The target is the KH-like domain of the GTPase Der from Parasynechococcus marenigrum.

Target sequence: RRVSTSVVNEVLKEALSWRSPPTTRGGRQGRLYYGTQVASRPPSFTLFVNDPKLFGDTYRRYVERQIREGLGFDGTPVKLYWRGKQ

Starting nanobody, numbered sequentially along the chain: QVQLVESGGGLVQAGGSLRLSCAASGFTSRIYIMAWYRQAPGKEREWVAAIIAANGNTKYADSVKGRFTISRDNAKNTVYLQMNSLKPEDTAVYYCYVLSDRPYWGQGTQVTVSA

The two are predicted to dock like this:
């Protein structure tokens, strides 16, 4: 099943408003610019962020859970690919 | 035609309770999220509570946890916000939000909590 980019981004926006990424000791915080679905078997999403290193495993699992439940993929593995600026 | 109609706002003394309702109609696409937001004068709109349509899970802002309860009547496509132990800080216009094919917003209902 494919989900439109606009709906994906609204779910991501809500997820980040519910829990912000942690801030590093240097005051840097992850920022998510947008996401989009890139595959459907399994549902796979690319998330474009400022720096993937600012998104630790715990926070990545949080976002994965919000995407899975918010888009109605409960019981299905979803894949997230975290891409930074070049 | 999609419509979101809020009701249940009003004036209440601190410590009191109100129940907000949002009747949702005209949706032909899947509903993903139903939520409540609020906006106090001179402040940005802030999230209050959400319910996930697919599994019924609820989520709350820290400022309202333990006092507010979001719920849904799927048969009537109505979402509720039970607000208990109200504080003057809860004074705001409360907006119903539904994410379907796109975000939809109600016009808001005023809640005023007096000391």

Every structure and binding effect described here is computed rather than measured.

## Positions 32 and 103

The mutant with binder Tyr32 to Phe and Pro103 to Glu is flagged for a large drop in predicted affinity. In the starting design, Tyr32 in CDR1 rests on the target's Val7 and Leu71, and Pro103 in CDR3 lies against its Glu10. The mutant has no reliable pose, so its contacts are unknown. A carboxylate beside Glu10 is a plausible liability, but the lost hydroxyl could matter too.

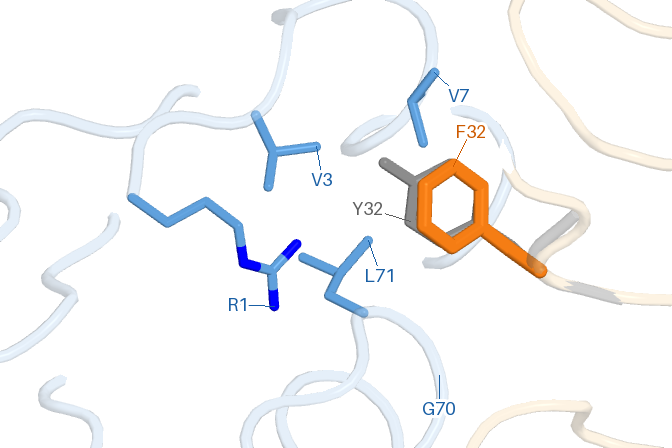
Tyr32 to Phe, overlaid on the starting pose near target Val7 and Leu71, with the old side chain gray, the new one orange and target residues blue. In every panel, a dashed line is a polar contact in that particular model; some don't hold up in repeat predictions, and the text doesn't count them.

## Positions 57 and 101

With Asn57 to Asp and Asp101 to Arg, the nanobody's predicted grip is looser than before. Asn57 in CDR2 hydrogen-bonds to target Glu69, whereas Asp sets one negative charge against another, the likely trouble. Binder Lys59 also loses its salt bridge to Glu69, and binder Asn55 its hydrogen bond to target Asp74. Position 101 in CDR3 only grazes the target either way.

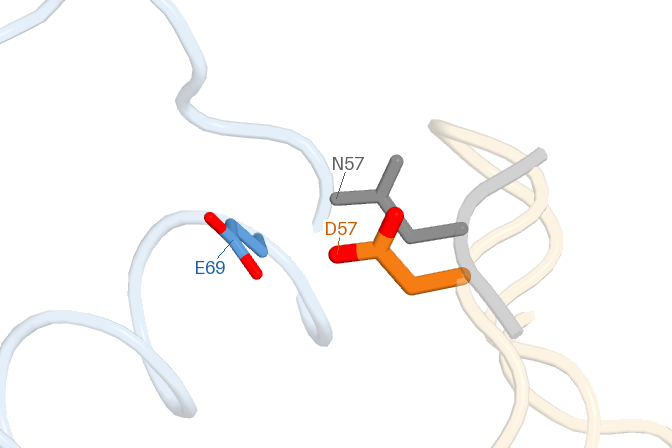
Asn57 to Asp beside target Glu69.

## Positions 33 and 97

Once Ile33 to Phe and Tyr97 to Arg are in the sequence, affinity is expected to fall. Ile33 in CDR1 and Tyr97 in CDR3 both lean on target Glu14, and Phe33 still does. Arg97 forms salt bridges with Glu10 and Glu14 but also approaches the target's Lys13. That repulsion, or the missing aromatic face, may outweigh the new ion pairs, although Phe33 could share the cost.

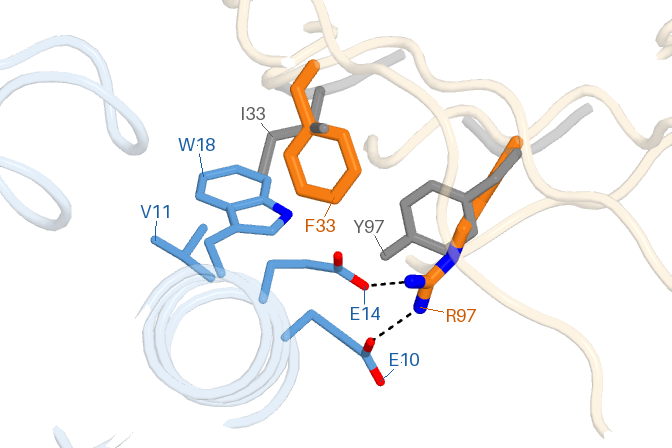
Tyr97 to Arg and Ile33 to Phe, with target Glu10, Val11, Glu14 and Trp18.

## Positions 32 and 55

Tyr32 to Leu with Asn55 to Leu registers a steep fall in predicted affinity. Leu32 keeps target Leu71 but no longer reaches Val7. In CDR2, Asn55 hydrogen-bonds to target Glu69 and Asp74, while Leu can only lie against them, a poor arrangement for carboxylates. Binder Lys59 also loses its polar links to Gln66 and Glu69. New contacts from binder Arg30, Tyr97 and Leu99 apparently do not compensate.

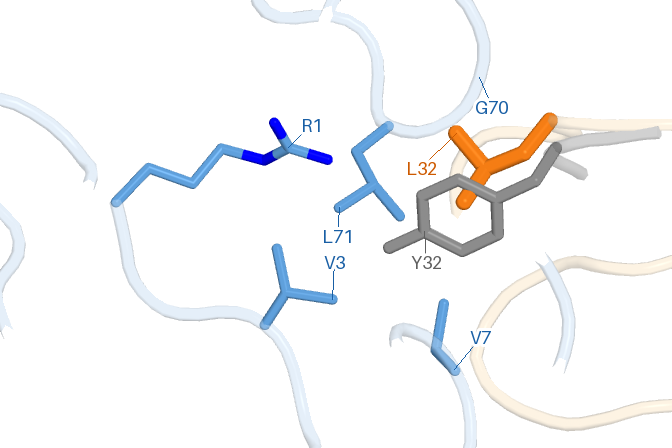
Tyr32 to Leu near target Val3, Val7 and Leu71.

## Positions 32 and 97

The mutant carrying Tyr32 to Phe and Tyr97 to Phe is modelled as holding the target more loosely. Both rings keep their partners, Val7 and Leu71 for position 32 and Glu14 for position 97. The framework's Tyr37 gains packing against Glu14, while Asn55 loses its hydrogen bond to Glu69. Since the replacements remove only hydroxyls, at least one of these seems useful, though neither has an evident hydrogen bond to the target in the starting design.

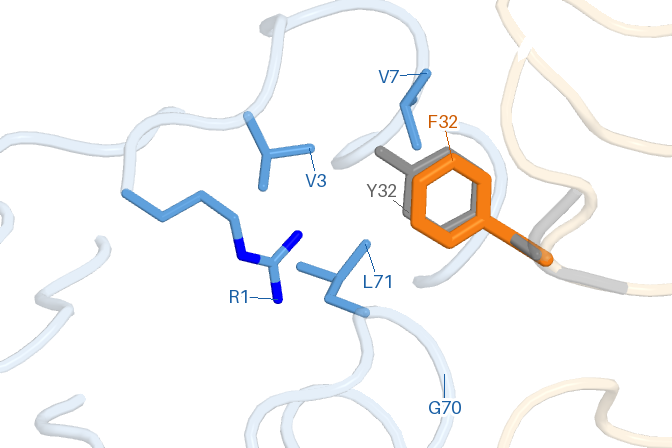
Tyr32 to Phe with target Val7, Gly70 and Leu71.

## Positions 52 and 100

With Ile52 to Val and Ser100 to Arg in place, computed affinity goes down. Position 52 in CDR2 sits against target Trp18 and Glu69. Val touches both but is a carbon smaller and may fill the space less well. Position 100 in CDR3 just brushes Val7 before and after. Elsewhere, binder Ile33 picks up Val11, and the salt bridge from Lys59 to Glu69 disappears.

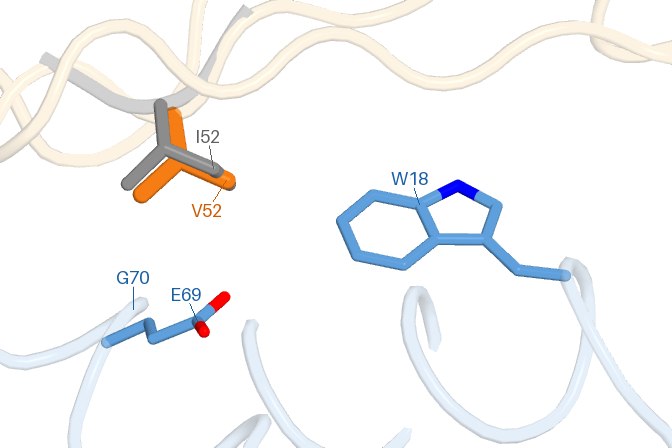
Ile52 to Val beside target Trp18, Glu69 and Gly70.

## Positions 50 and 101

The prediction for Ala50 to Ser with Asp101 to Tyr is reduced affinity. Ser50 in CDR2 keeps alanine's contact with target Trp18 and adds a hydrogen bond to Glu14, while Tyr101 stays at the margin. Binder Tyr97 gains a hydrogen bond to Glu10, but the links from Asn55 to Asp74 and from Lys59 to Glu69 go. Burying a hydroxyl beside the indole may cost more than its new bond returns.

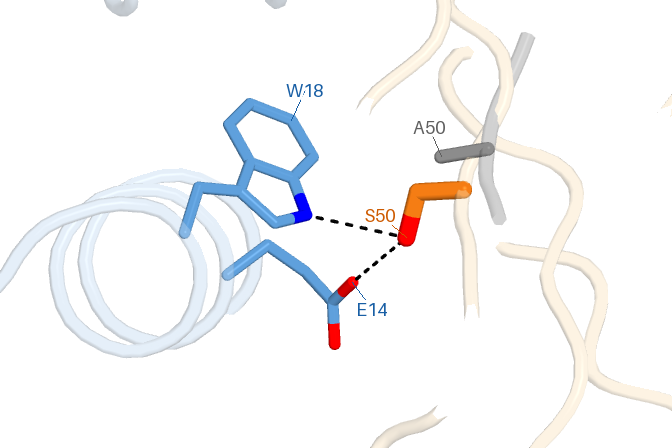
Ala50 to Ser with target Glu14 and Trp18.

## Positions 97 and 103

Tyr97 to Trp and Pro103 to Ile give a tighter predicted grip than the starting design. The partners are unchanged, with Trp97 on target Glu14 and Ile103 on Glu10. Both side chains are larger and probably cover more of this helix, since a glutamate offers methylene groups to pack against as well as a charge. The gain belongs to the pair, and this mutant becomes the current lead.

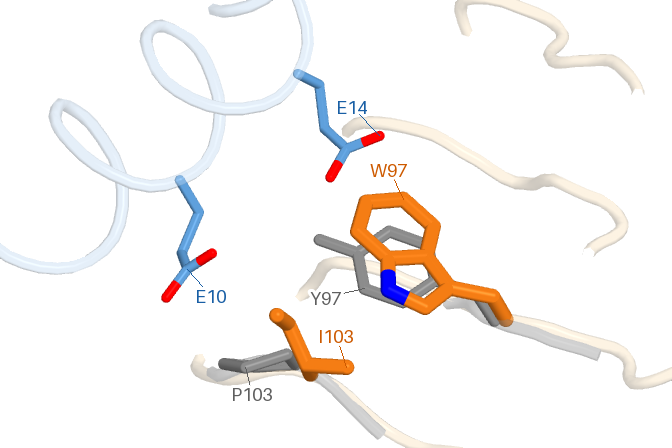
Tyr97 to Trp and Pro103 to Ile against target Glu10 and Glu14.

## Positions 32 and 103 again

Once Tyr32 to Trp and Ile103 to Thr enter the current lead, affinity is predicted to be much lower. Trp32 still meets target Val7 and Leu71, and Thr103 still meets Glu10, but binder Ile52 loses contact with Glu69. The bulkier indole may shift the neighboring loop, and Thr offers less nonpolar surface than Ile. The contacts alone hardly account for so large a loss.

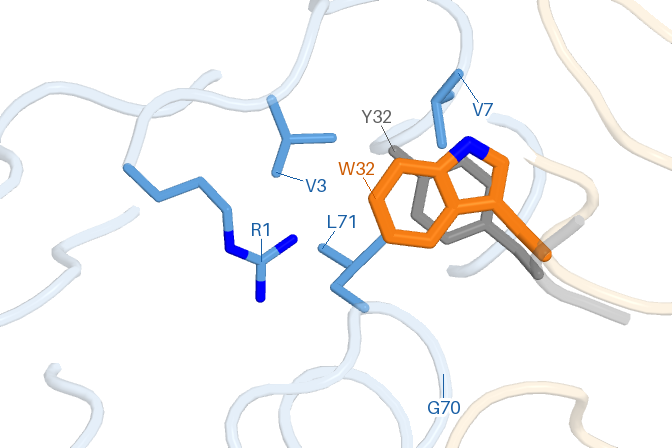
Tyr32 to Trp near target Val3, Val7 and Leu71.

## Positions 52 and 101

Ile52 to Leu with Asp101 to Glu comes out ahead in predicted affinity. Leu52 retains target Trp18 and Glu69, and binder Ile33 now reaches Trp18 too. Moving the branch point outward may let the aliphatic side chains settle more closely around the indole. Glu101, like Asp, only skims Ser6 and Val7, though a contribution cannot be excluded. Both replacements join Trp97 and Ile103 in the current lead.

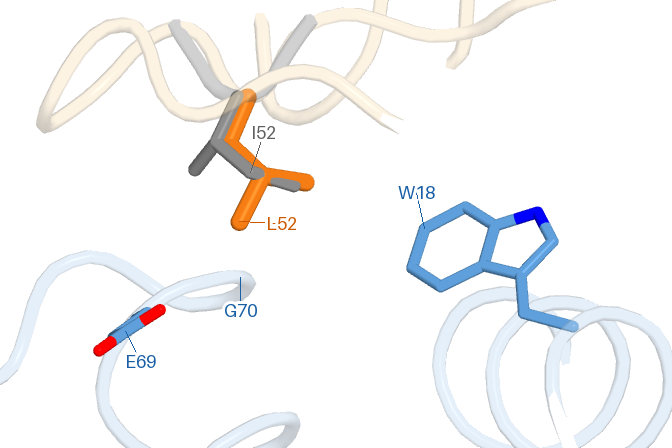
Ile52 to Leu with target Trp18, Glu69 and Gly70.

## Positions 97 and 100

With Trp97 to Tyr and Ser100 to Phe, the modelled grip is looser than the current lead's. Tyr97 still lies on target Glu14, which binder Ile33 now touches as well, and Phe100 makes only glancing contact with Val7. The result fits a preference for the broader indole at 97, but the exposed Phe could also be responsible.

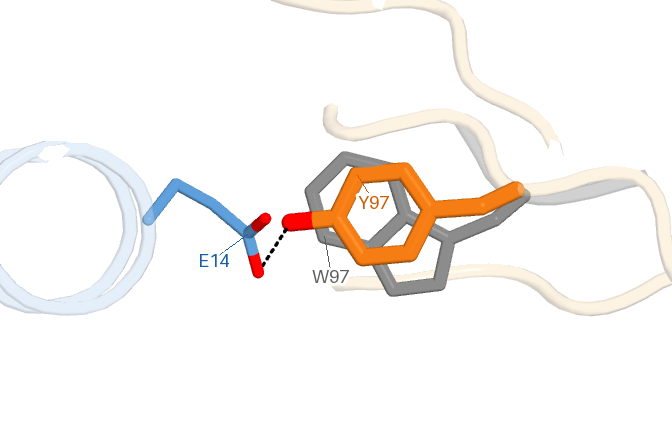
Trp97 to Tyr beside target Glu14.

## Positions 33 and 57

Once Ile33 to Arg and Asn57 to Ser are introduced, expected affinity drops sharply. In the current lead, Ile33 rests on target Trp18 and Asn57 hydrogen-bonds to Glu69. The mutant's placement is too uncertain to assign contacts. A long, charged side chain may disturb the nonpolar cluster around Trp18, and Ser may be too short to reach Glu69.

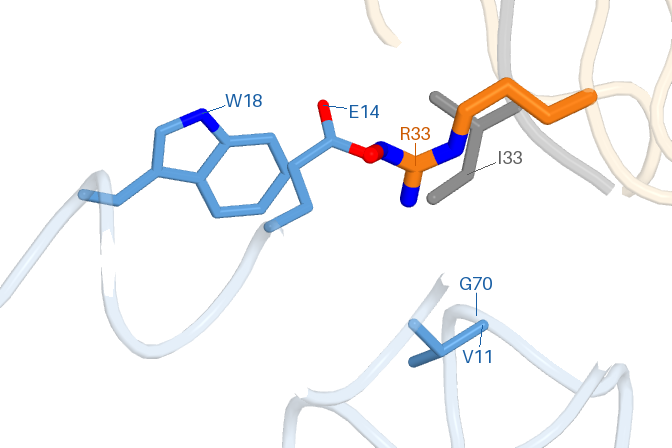
Ile33 to Arg near target Val11, Glu14 and Trp18.

## Positions 59 and 100

Lys59 to Arg with Ser100 to Asp is flagged as far weaker in predicted binding. Arg59 in CDR2 preserves lysine's packing on target Trp18 and hydrogen bond to Gln66, and forms a salt bridge with Glu69. However, it also nears the target's Arg65, and that repulsion may erase the benefit. Asp100 scarcely meets Val7 but adds charge beside binder Glu101, which now hydrogen-bonds to target Ser4.

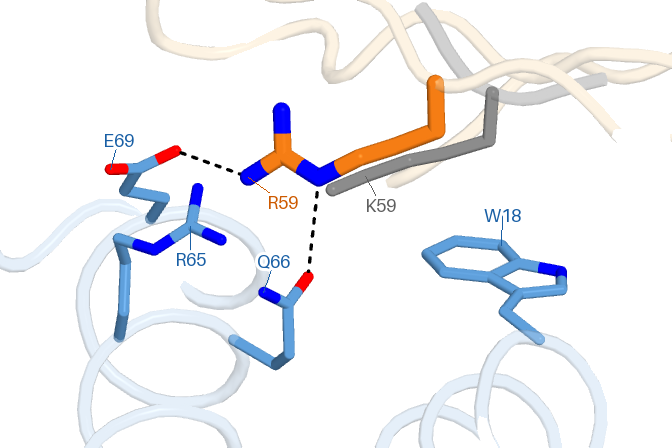
Lys59 to Arg among target Trp18, Arg65, Gln66 and Glu69.

## Positions 30 and 32

The predicted hold of the Arg30 to Lys and Tyr32 to Pro mutant is much looser than the current lead's. No dependable pose emerges. Lys retains the positive charge that Arg30 in CDR1 places near target Arg1, so it looks like the milder change. Pro removes the ring covering Val7 and Leu71 and constrains the loop's backbone, making it the likelier cause.

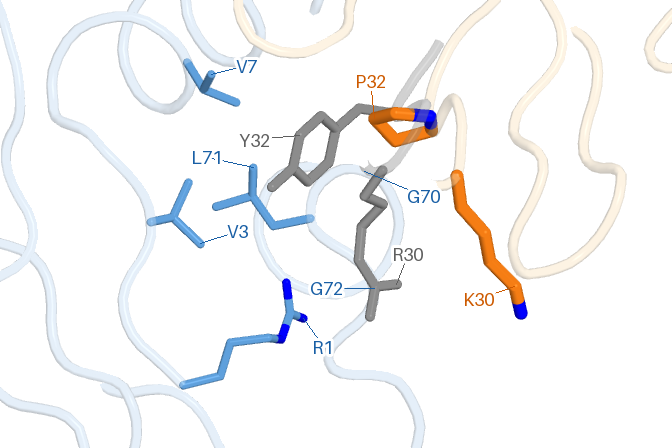
Tyr32 to Pro and Arg30 to Lys, overlaid on the current lead's pose near target Arg1, Val7 and Leu71.

## Positions 30 and 57

With Arg30 to Ile and Asn57 to Arg in the sequence, computed affinity is far lower. Ile30 removes the like-charge pairing with target Arg1 and hardly touches it. Arg57 trades the hydrogen bond to Glu69 for a salt bridge, but presses against the target's Arg65. As at position 59, an arginine reaching Glu69 also meets a positive neighbor, which probably counts against it.

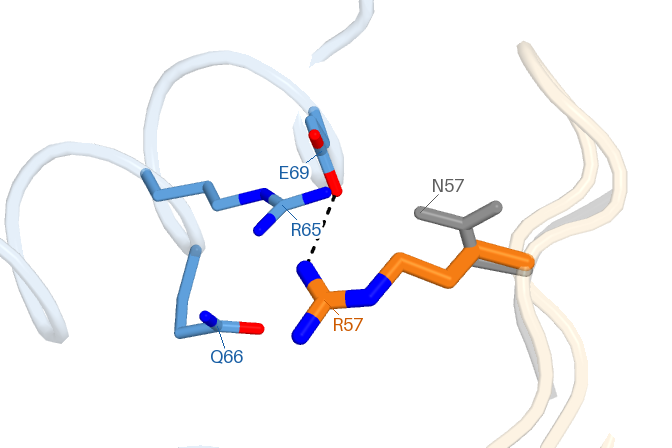
Asn57 to Arg with target Arg65, Gln66 and Glu69.

## Positions 54 and 103

Ala54 to Leu with Ile103 to Leu shows a large predicted loss of affinity. Ala54 in CDR2 only brushes target Glu69 and Gly72, whereas Leu packs against Gly72 in a target loop. Leu103 keeps the Glu10 contact, but binder Ile33 loses Trp18. Extra bulk at 54 may lever the binder away, or position 103 may prefer isoleucine's shape.

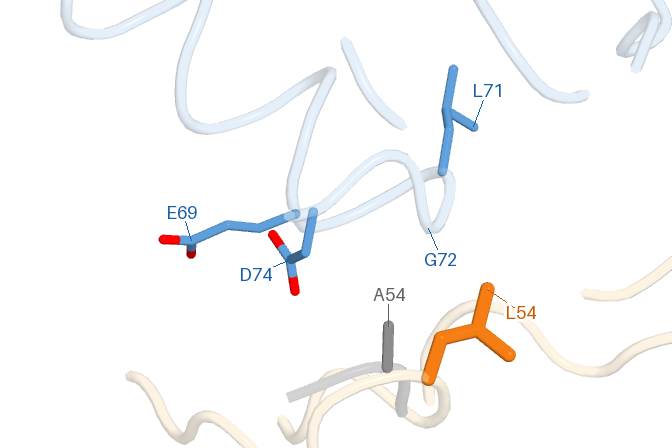
Ala54 to Leu near target Glu69, Leu71, Gly72 and Asp74.

## Positions 30 and 52

Arg30 to Gln and Leu52 to Ile loosen the modelled grip relative to the current lead. Gln30 replaces the like-charge pairing at target Arg1 with a hydrogen bond, and Ile52 keeps both Trp18 and Glu69. These contacts do not explain the decline, though it agrees with Leu fitting better at 52.

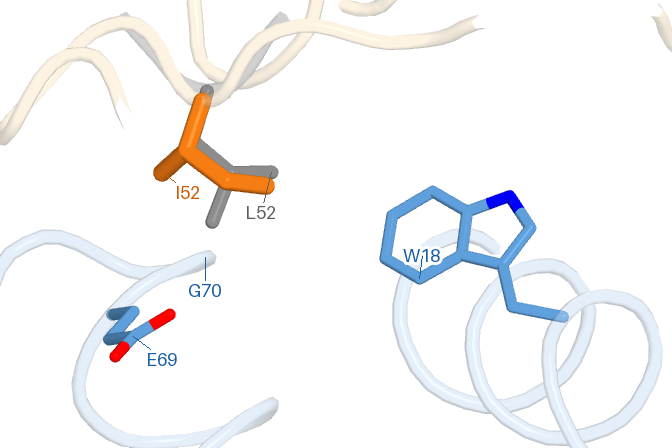
Leu52 to Ile beside target Trp18, Glu69 and Gly70.

## What the predictions favor

The best design overall carries Ile52 to Leu, Tyr97 to Trp, Asp101 to Glu and Pro103 to Ile. It has a confidently modelled interface and higher predicted affinity than the start.

Final sequence: QVQLVESGGGLVQAGGSLRLSCAASGFTSRIYIMAWYRQAPGKEREWVAAILAANGNTKYADSVKGRFTISRDNAKNTVYLQMNSLKPEDTAVYYCWVLSERIYWGQGTQVTVSA

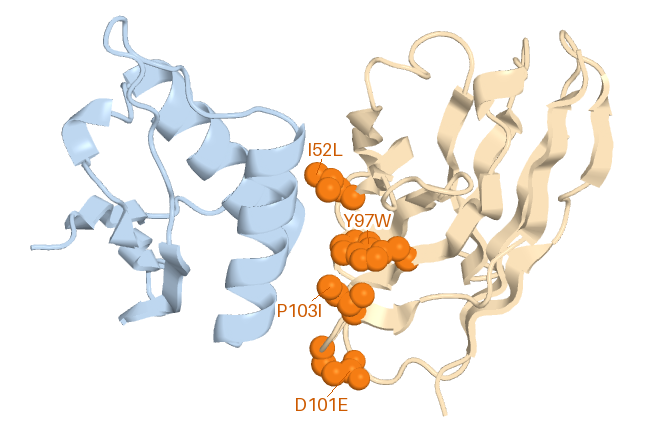
The final complex, with the target pale blue, the binder pale orange and the side chains that differ from the start as orange spheres.

The predictions favor close packing over the target's helices. Target Trp18 is surrounded by binder Ile33, Trp47, Ala50, Leu52 and Lys59, with Leu the apparent preference at 52. Target Glu10 and Glu14 suit large nonpolar side chains, Trp97, Leu99 and Ile103, with a hydrogen bond from Tyr37 to Glu14. Over Val7 and Leu71, they favor keeping Tyr32, since every mutant replacing it fares worse.

At the polar edge, they favor neutral Asn57 against target Glu69 and Lys59 against Gln66. The final model lacks Asn55's original hydrogen bonds and Lys59's salt bridge, so those appear dispensable. Positions 100 and 101 contribute little direct contact, and relieving the like charge at 30 brings no gain in the pairs tried.

Because replacements come in pairs, each preference is an inference. The predictions argue against acids facing target Glu10 or Glu69, charge at 33, bulk at 54, and arginines whose salt bridges bring them close to the target's Lys13 or Arg65.